# A Worked Example: Designing a Minibinder Against a Cyclic Nucleotide-Binding Domain Protein

One tryptophan gives this site its character. It is the only one in the target chain, and it sits on a strand beside helices lined largely with greasy side chains. The target was a cyclic nucleotide-binding domain-containing protein from Cyanobacteriota, and the binder was a helical minibinder of 90 residues. Every structure and every verdict on binding below was computed, not measured.

Target sequence: MNLLDTMRALASKGEVVTLRSGDVLFRSGEMGESMYGILEGTIRLTWTAKDGKEGHEDIKAGNVFGAGALVMDNHQRLGTATAAEDSRLIEMNREKFLFAMQEAPMFAVELLASVDERLRDIKLASS

Starting binder sequence: MSEKEVEKLLKKPDLIEYLKKIFNDPEYKSNPEIGLRVLEAFISKANYTLQTGDYESWEKVPDVIIEEYAEFIKSEKAKKILEEYRKKKN

Here is the predicted structure of the unmutated complex.
Amino acid sequence: MNLLDTMRALASKGEVVTLRSGDVLFRSGEMGESMYGILEGTIRLTWTAKDGKEGHEDIKAGNVFGAGALVMDNHQRLGTATAAEDSRLIEMNREKFLFAMQEAPMFAVELLASVDERLRDIKLASS
Amino acid sequence: MSEKEVEKLLKKPDLIEYLKKIFNDPEYKSNPEIGLRVLEAFISKANYTLQTGDYESWEKVPDVIIEEYAEFIKSEKAKKILEEYRKKKN
Repeated sequence: MNLLDTMRALASKGEVVTLRSGDVLFRSGEMGESMYGILEGTIRLTWTAKDGKEGHEDIKAGNVFGAGALVMDNHQRLGTATAAEDSRLIEMNREKFLFAMQEAPMFAVELLASVDERLRDIKLASS
Repeated sequence: MSEKEVEKLLKKPDLIEYLKKIFNDPEYKSNPEIGLRVLEAFISKANYTLQTGDYESWEKVPDVIIEEYAEFIKSEKAKKILEEYRKKKN
């Protein structure tokens, strides 16, 4: 079972978020209480590096994002998430995230693998 | 080290298998704090990479995280699994 399947399995009714192209889901520096999986569409994450350079990543259907705010001590969003096209997301709050970590041990492993893959893809795209 | 060898380290079936063994162990399975600490360490390094552009540092992070995690939880079982991982890597 992959990350998105686990999020679907734990979701309650009404945890689907619908975004129009251009809608902002969250902004850099905000406190975050959820992570998201993409059912349809594309989310663009943007951030400003310490040297002032702008970075971005486009995340497509089938993938997840936003876990940083749930695990980092400051609970802050590193970047801004914007819908690059009309999108449908599944939201997992911190309570369900902790439950997934406890009851589906592979959830954490798959999240680590997803982060590694995403960073490698960002490096290749920026070359 | 060649680009192919670096890519194998980044796409790490052996690392994933090691983490599966740790997180599925009954001693750690129902303790989300262990998983949270691993995720926090990993995502903190990922954020550093995005903030600095130091992707070369990221390529070493999975091994460093495993070693720091095993030392942090002070578990003989985790140390044994890490030793097995190191043998396969060498």

The tryptophan is the target's Trp47. Around it lay target Leu78 and Leu119, and farther along came a greasy stretch that included Val71, Phe97, Leu98, Leu112 and Val115. Charge was sparser: target Asp73, Glu103 and Asp116 were acidic, while Arg120 and Lys123 were basic. The starting binder met this surface mainly through its third helix, with support from helices 2 and 4. Each round below tested one or more swaps against the incumbent, the best design so far.

Round 1. The swaps were L50W/P62K, and the result is expected to be a stronger binder than the start, so both became part of the incumbent. Leu50, on binder helix 3, had packed against target Trp47, Leu119 and Ile122; Trp50 kept the first two. On helix 4, Pro62 had made no steady contact, whereas Lys62 formed a salt bridge with target Asp116. Opposite charges attract, which may explain part of the gain, but the pose also shifted and the swaps were not separated.

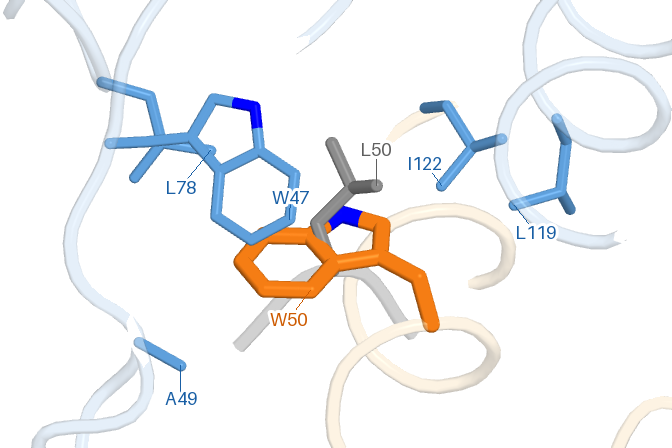
Close-up of L50W, with the old side chain in gray, the new one in orange and target residues Trp47, Ala49, Leu78, Leu119 and Ile122 in blue. These views use one predicted model apiece and draw its polar contacts as dashes; the text follows the consensus of the predictions, so the two can differ.

Round 2. W58F/Y85D brought a predicted loss, and the incumbent stayed. Trp58, on binder helix 4, had hydrogen-bonded to target Asp116 while packing on Asp116 and Leu119; Phe58 kept the packing but not the hydrogen bond. On helix 5, Tyr85 had both touched and hydrogen-bonded to target Gln102, and Asp85 did neither. The lost polar contacts probably mattered, since phenylalanine has no hydrogen-bonding group in its side chain.

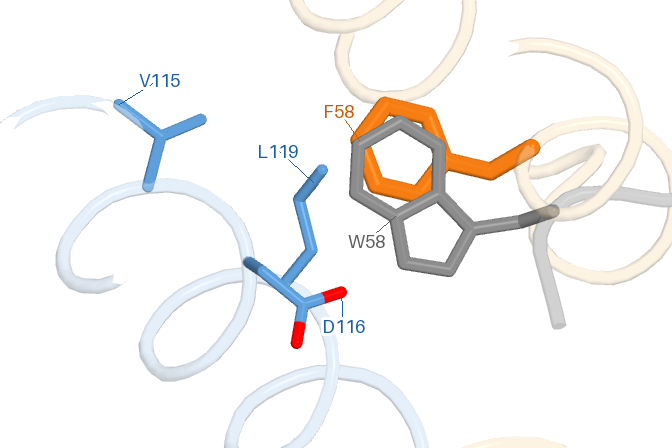
Close-up of W58F beside target residues Val115, Asp116 and Leu119.

Round 3. With E40F/F42M/K62R, all at the interface, the design is predicted to bind worse than the incumbent, which was kept. On helix 3, Glu40 had sat near target Asp73, a like charge; Phe40 instead packed on Val71, Phe97 and Leu98. Phe42 had covered target Leu112 and Val115, while Met42 only grazed Leu112. Arg62 preserved the salt bridge to Asp116 but came near the like-charged Arg120. The thinner contact at position 42 is one plausible cause among three swaps.

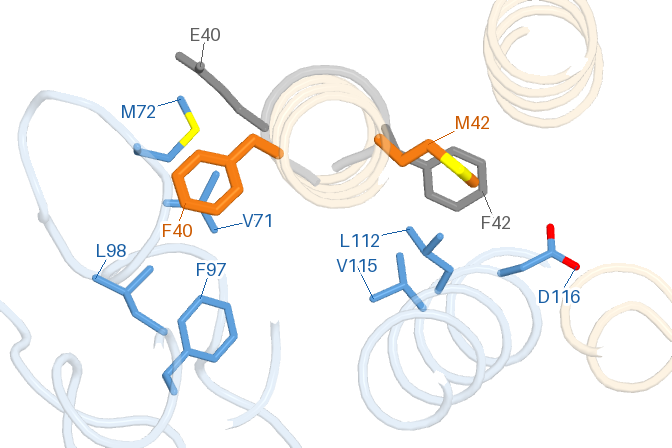
Close-up of E40F and F42M with target residues Val71, Met72, Phe97, Leu98, Leu112, Val115 and Asp116.

Round 4. N31V/I43M is predicted to leave binding essentially unchanged, and neither swap was adopted. Both positions lie on helix 3. The Asn31 side chain had hydrogen-bonded to the backbone of target Met101, a contact Val31 lacked. Ile43 had rested on target Gly68, Met72 and Val115; Met43 held Val115 and picked up Val71. Small gains and losses elsewhere in a shifted pose may have cancelled out.

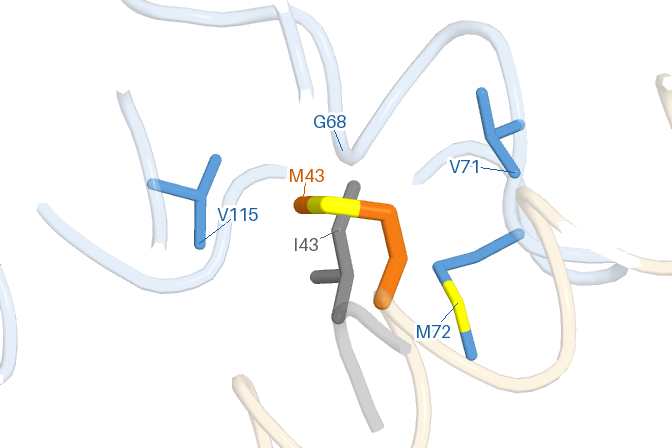
Close-up of I43M with target residues Gly68, Val71, Met72 and Val115.

Round 5. L36W/L39I, again on helix 3, is expected to bind about as well as the incumbent, which therefore stood. Trp36 kept Leu36's contacts with target Phe97 and Leu98 and added Val71. Ile39 held on to Val71 and Met101 but gave up Leu39's contacts with Leu111 and Leu112. The wider reach of the larger Trp36 may have offset what position 39 lost.

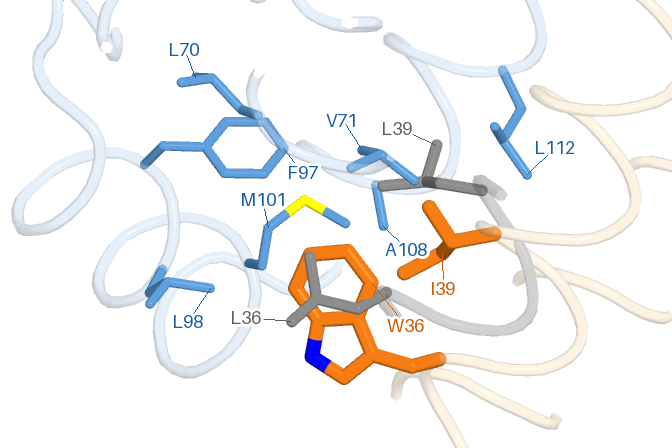
Close-up of L39I and L36W with target residues Leu70, Val71, Phe97, Leu98, Met101, Ala108 and Leu112.

Round 6. Swapping L36F/R86I is predicted to weaken binding, and the incumbent remained. Phe36 kept target Phe97 and Leu98 and gained Val71, so its local contacts did not look poorer. On helix 5, Arg86 had formed a salt bridge with target Glu103, and the uncharged Ile86 could not. That lost charge pair is the likelier reason, though the pose moved too.

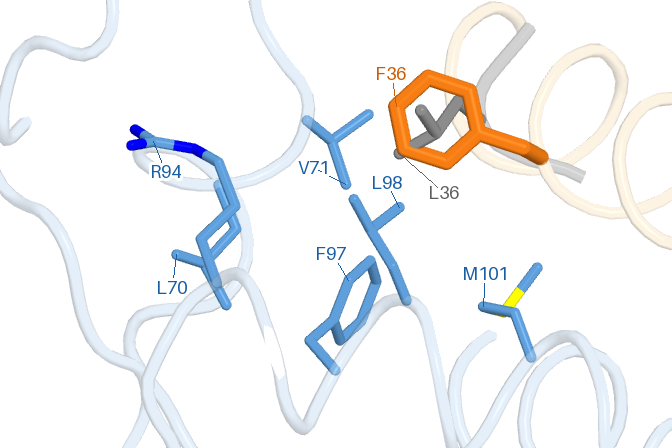
Close-up of L36F with target residues Leu70, Val71, Arg94, Phe97, Leu98 and Met101.

Round 7. The set S2D/I43F/I73V gave a predicted loss against the incumbent and was dropped. Ser2, in a loop, had made only a glancing contact with target Asp73, and Asp2 made none. Phe43 reached more of the target than Ile43 had, adding Ala67, Val71 and Leu111 while losing Met72. On helix 4, position 73 touched target Pro105 before and after. These contacts do not clearly account for the result.

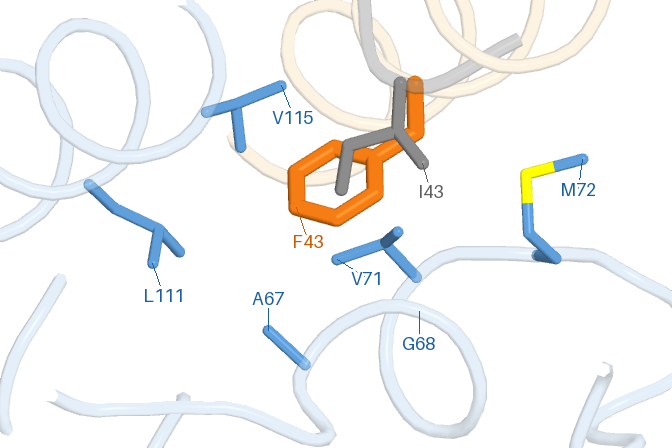
Close-up of I43F with target residues Ala67, Gly68, Val71, Met72, Leu111 and Val115.

Round 8. W58Q/I73M, both on helix 4, is expected to be a far weaker binder, and the incumbent was retained. Gln58 kept some contact with target Leu119 but lost both the packing and the hydrogen bond that Trp58 had made with Asp116. Met73 no longer met target Pro105 as Ile73 had. Glutamine is smaller than tryptophan and not aromatic, which may have left this patch poorly covered; Lys62 also stopped packing on Asp116.

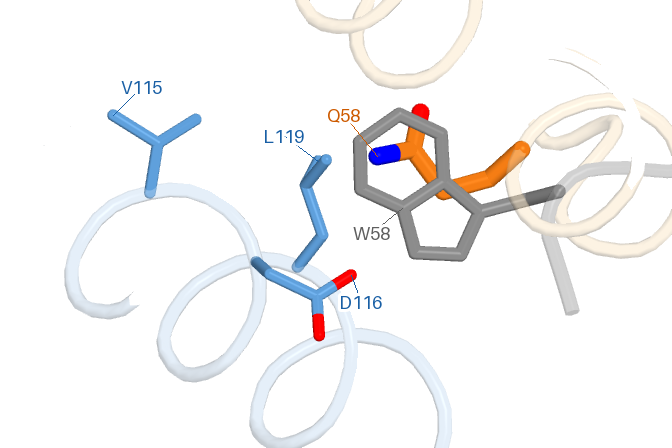
Close-up of W58Q beside target residues Val115, Asp116 and Leu119.

Round 9. P32G/A70G is predicted to bind better, and both swaps joined the incumbent. Pro32, on helix 3, had packed on target Gln102; Gly32 met the same residue through a backbone hydrogen bond, and the backbone of neighboring Asn31 made another. Ala70, on helix 4, had touched target Val109, a contact Gly70 gave up. Having no side chain, glycine may have allowed a closer backbone approach at position 32, but the share owed to each swap is unknown.

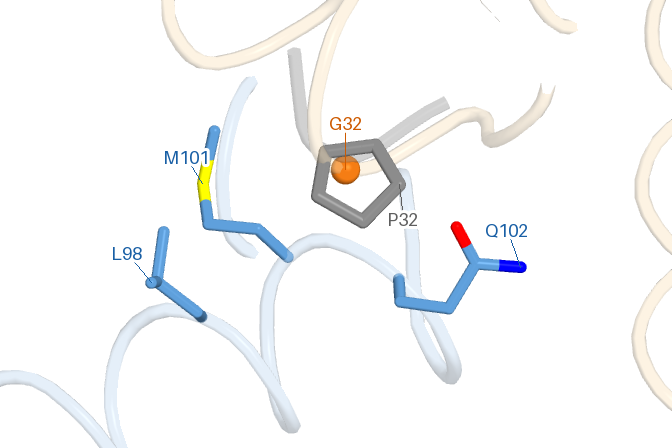
Close-up of P32G with target residues Leu98, Met101 and Gln102.

Round 10. L39V/K62L led to a large predicted loss, leaving the incumbent in place. Leu39 had covered target Val71, Met101, Leu111 and Leu112, and the smaller Val39 kept only Met101. Leu62 lacked the charge for Lys62's salt bridge with Asp116 and merely skimmed Asp116 and Arg120. Both changes may have contributed, and the backbone hydrogen bonds from Asn31 and Gly32 to Gln102 disappeared as well.

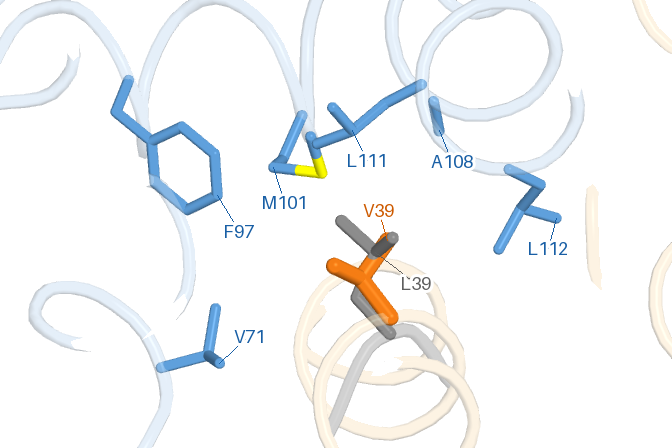
Close-up of L39V with target residues Val71, Phe97, Met101, Ala108, Leu111 and Leu112.

Round 11. K8F/I43F/Q51L is predicted to strengthen binding, and all three swaps entered the incumbent. Position 8, on helix 1, had no steady target contact either way. On helix 3, Phe43 kept Ile43's contacts with target Ala67, Gly68, Val71 and Val115 and added Met72 and Leu111. Gln51 had packed on target Ala49; Leu51 instead packed on Lys50 and Leu78, with a backbone-to-backbone hydrogen bond to Lys50. More greasy contact may explain the gain, yet I43F had accompanied a loss in round 7, so its effect seems to depend on its company.

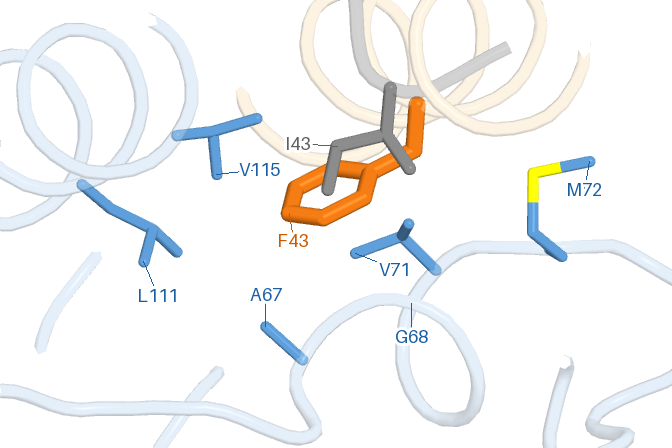
Close-up of I43F with target residues Ala67, Gly68, Val71, Met72, Leu111 and Val115.

Round 12. L15F/Y55L is expected to be a weaker binder than the incumbent, which held its place. Position 15, on helix 2, touched nothing steadily on the target before or after. Tyr55, on helix 4, had packed on target Leu119 and Lys123, while Leu55 kept only Lys123. The smaller, non-aromatic side chain is the likelier culprit, though an indirect effect of Phe15 cannot be excluded.

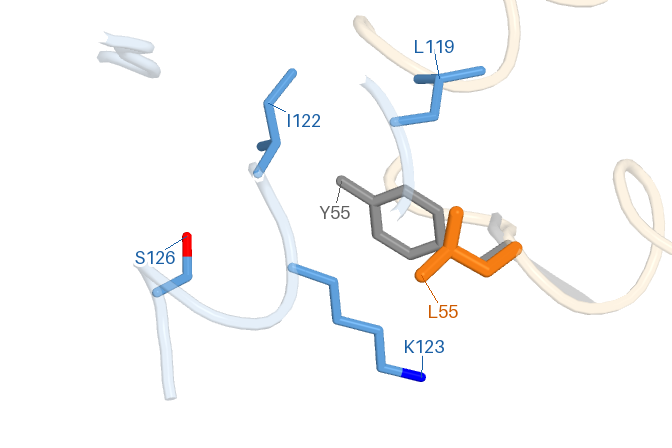
Close-up of Y55L with target residues Leu119, Ile122, Lys123 and Ser126.

Round 13. N47E/W50L/Y55L is predicted to bind far worse, so the incumbent was unchanged. Glu47, on helix 3, kept Asn47's contact with target Leu78 and added Met72. Leu50 retained the backbone hydrogen bond to Trp47 and the packing on Trp47, Leu78 and Leu119, but lost Trp50's contacts with Val115 and Arg118. Leu55 again missed Leu119. Two large aromatic side chains had given way to smaller ones, a likely source of the loss.

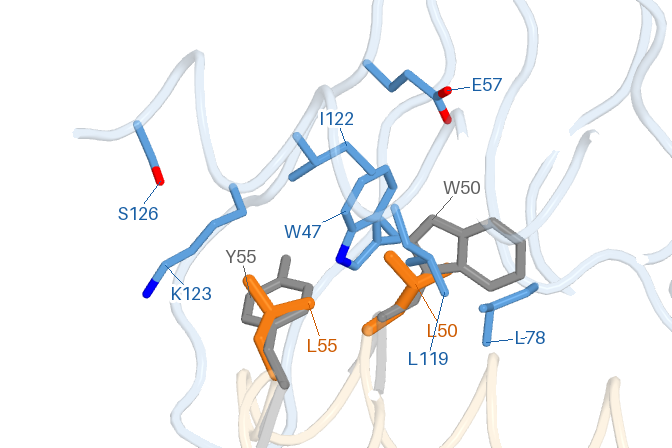
Close-up of W50L and Y55L with target residues Trp47, Glu57, Leu78, Leu119, Ile122, Lys123 and Ser126.

Round 14. E17K/E40S carried a predicted loss and was set aside in favor of the incumbent. Position 17, on helix 2, made no steady contact in either form. Ser40 removed Glu40's like charge from beside target Asp73, and its side chain hydrogen-bonded to the backbone of Val71. Locally that looked favorable, so the contacts at position 40 do not explain the result; the salt bridge between binder Arg86 and target Glu103, lost in the same model, may.

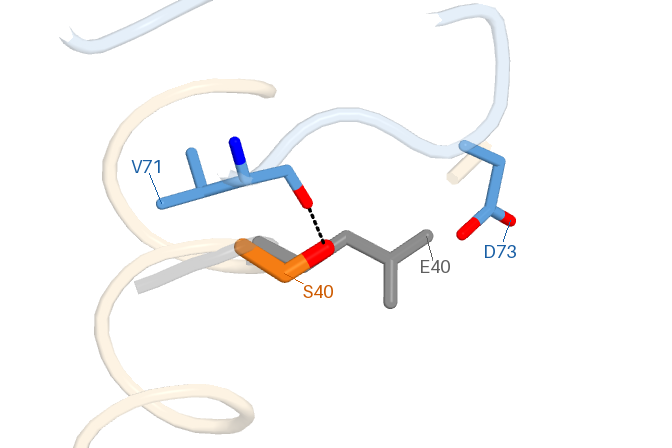
Close-up of E40S with target residues Val71 and Asp73.

Round 15. F42I/G70Y is predicted to bind worse than the incumbent, which was kept. Ile42 held target Leu112 but lost Phe42's contact with Val115. Tyr70 packed on target Met106 and Val109, where Gly70 had only brushed Val109, while nearby Ile73 lost its own hold on Val109. The smaller side chain at position 42 may have cost more than Tyr70 returned.

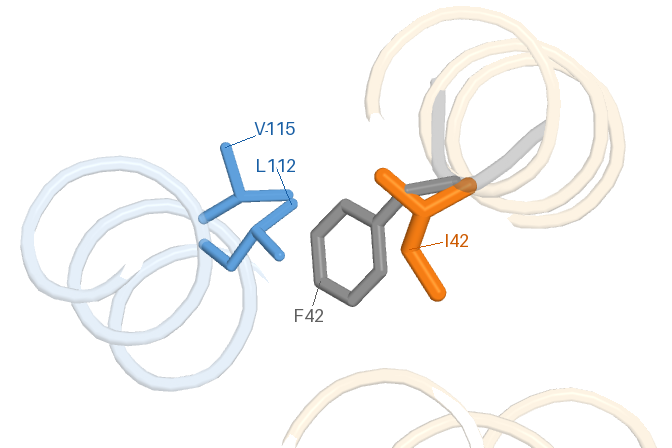
Close-up of F42I with target residues Leu112 and Val115.

Round 16. L36K/A46V, both on helix 3, is expected to be a much weaker binder, and the incumbent stood. Lys36 kept target Leu98 but lost Val71. Val46 packed properly on Val115 and Leu119, which Ala46 had met only lightly, yet Thr49 lost Leu119 and Trp50 lost Val115 and Arg118. A charged lysine suits a greasy patch poorly, which may account for part of the drop.

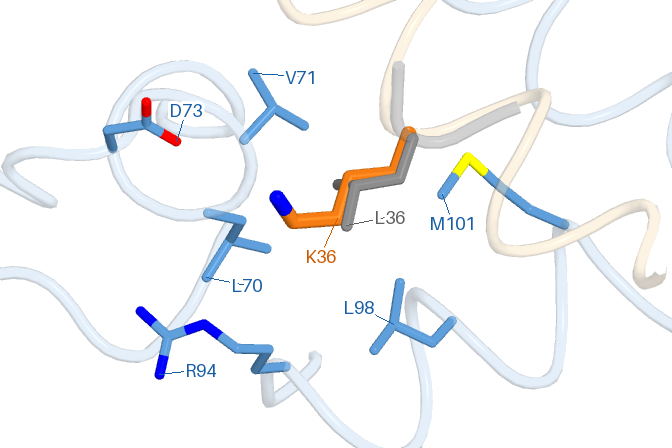
Close-up of L36K with target residues Leu70, Val71, Asp73, Arg94, Leu98 and Met101.

Round 17. Y69L/Y85F is predicted to weaken binding, and neither swap was taken up. Tyr69, on helix 4, had packed on target Ala108 and Val109; Leu69 had no steady contact. Tyr85 had packed on target Gln102, and Phe85 did not. The pose shifted, and the backbone hydrogen bonds from Asn31 and Gly32 to Gln102 vanished, so the loss may reflect the new placement as much as either side chain.

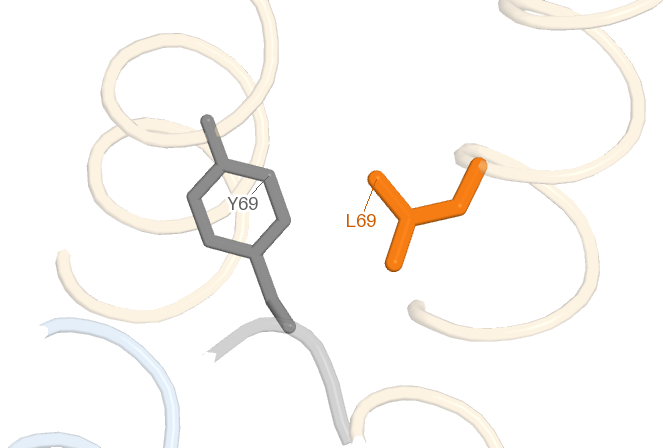
Close-up of Y69L with the old binder laid onto the new pose, where no target residue is close enough to be drawn.

Round 18. L15F/E40S/W50L produced a predicted loss relative to the incumbent. Phe15 again had no steady target contact, and Ser40 again hydrogen-bonded through its side chain to the backbone of Val71. Leu50 kept target Trp47, Leu78 and Leu119 and gained Ile122, but gave up Val115, Arg118 and the backbone hydrogen bond to Trp47. The smaller side chain at position 50 is a reasonable suspect, not a proven one.

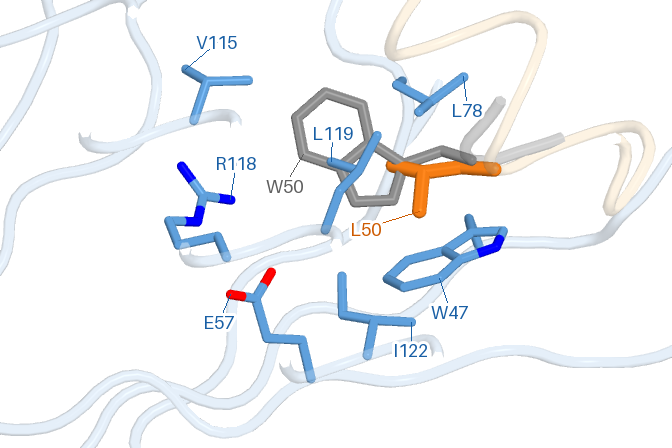
Close-up of W50L with target residues Trp47, Glu57, Leu78, Val115, Arg118, Leu119 and Ile122.

The overall best was therefore the incumbent from round 11, carrying L50W/P62K/P32G/A70G/K8F/I43F/Q51L. It is predicted to bind far better than the starting design.

Final binder sequence: MSEKEVEFLLKKPDLIEYLKKIFNDPEYKSNGEIGLRVLEAFFSKANYTWLTGDYESWEKVKDVIIEEYGEFIKSEKAKKILEEYRKKKN

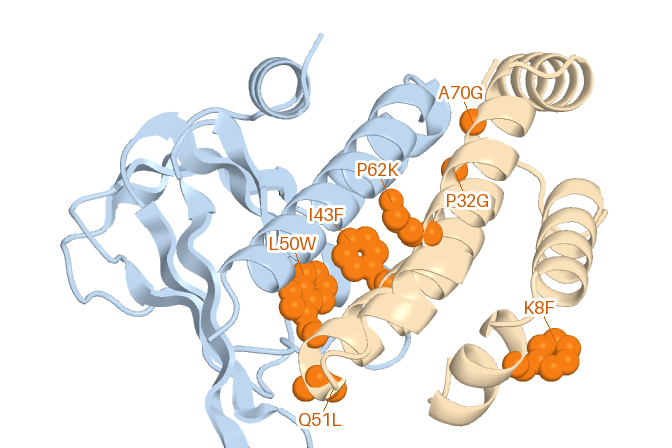
The whole final complex, with the target in pale blue, the binder in pale orange and the side chains that differ from the start as orange spheres.

What does this target want from a binder? Every round combined swaps, so the answers are leanings. The predictions favor large aromatic side chains around target Trp47, Leu119 and Asp116: Trp50, Tyr55 and Trp58 on the binder, with no smaller replacement at these positions bringing a gain. Along the greasy stretch they favor Phe42 and leucine at 36 and 39. Tryptophan at 36 and isoleucine at 39 were tolerated together, but lysine at 36 and valine at 39 each accompanied a large loss. Phenylalanine at 43 helped in one combination and not in another.

Charge and polarity appear to matter at the edges. The predictions favor Lys62 facing Asp116, Arg86 facing Glu103, and Tyr85 near Gln102, while Gly32 seems to suit backbone contact with Gln102. Glu40 is a puzzle: it sits near the like-charged Asp73, yet neither phenylalanine nor serine there came with an improvement. What the predictions advise against is shrinking the aromatics, placing charge in the greasy stretch, or removing the charge partners of Asp116 and Glu103.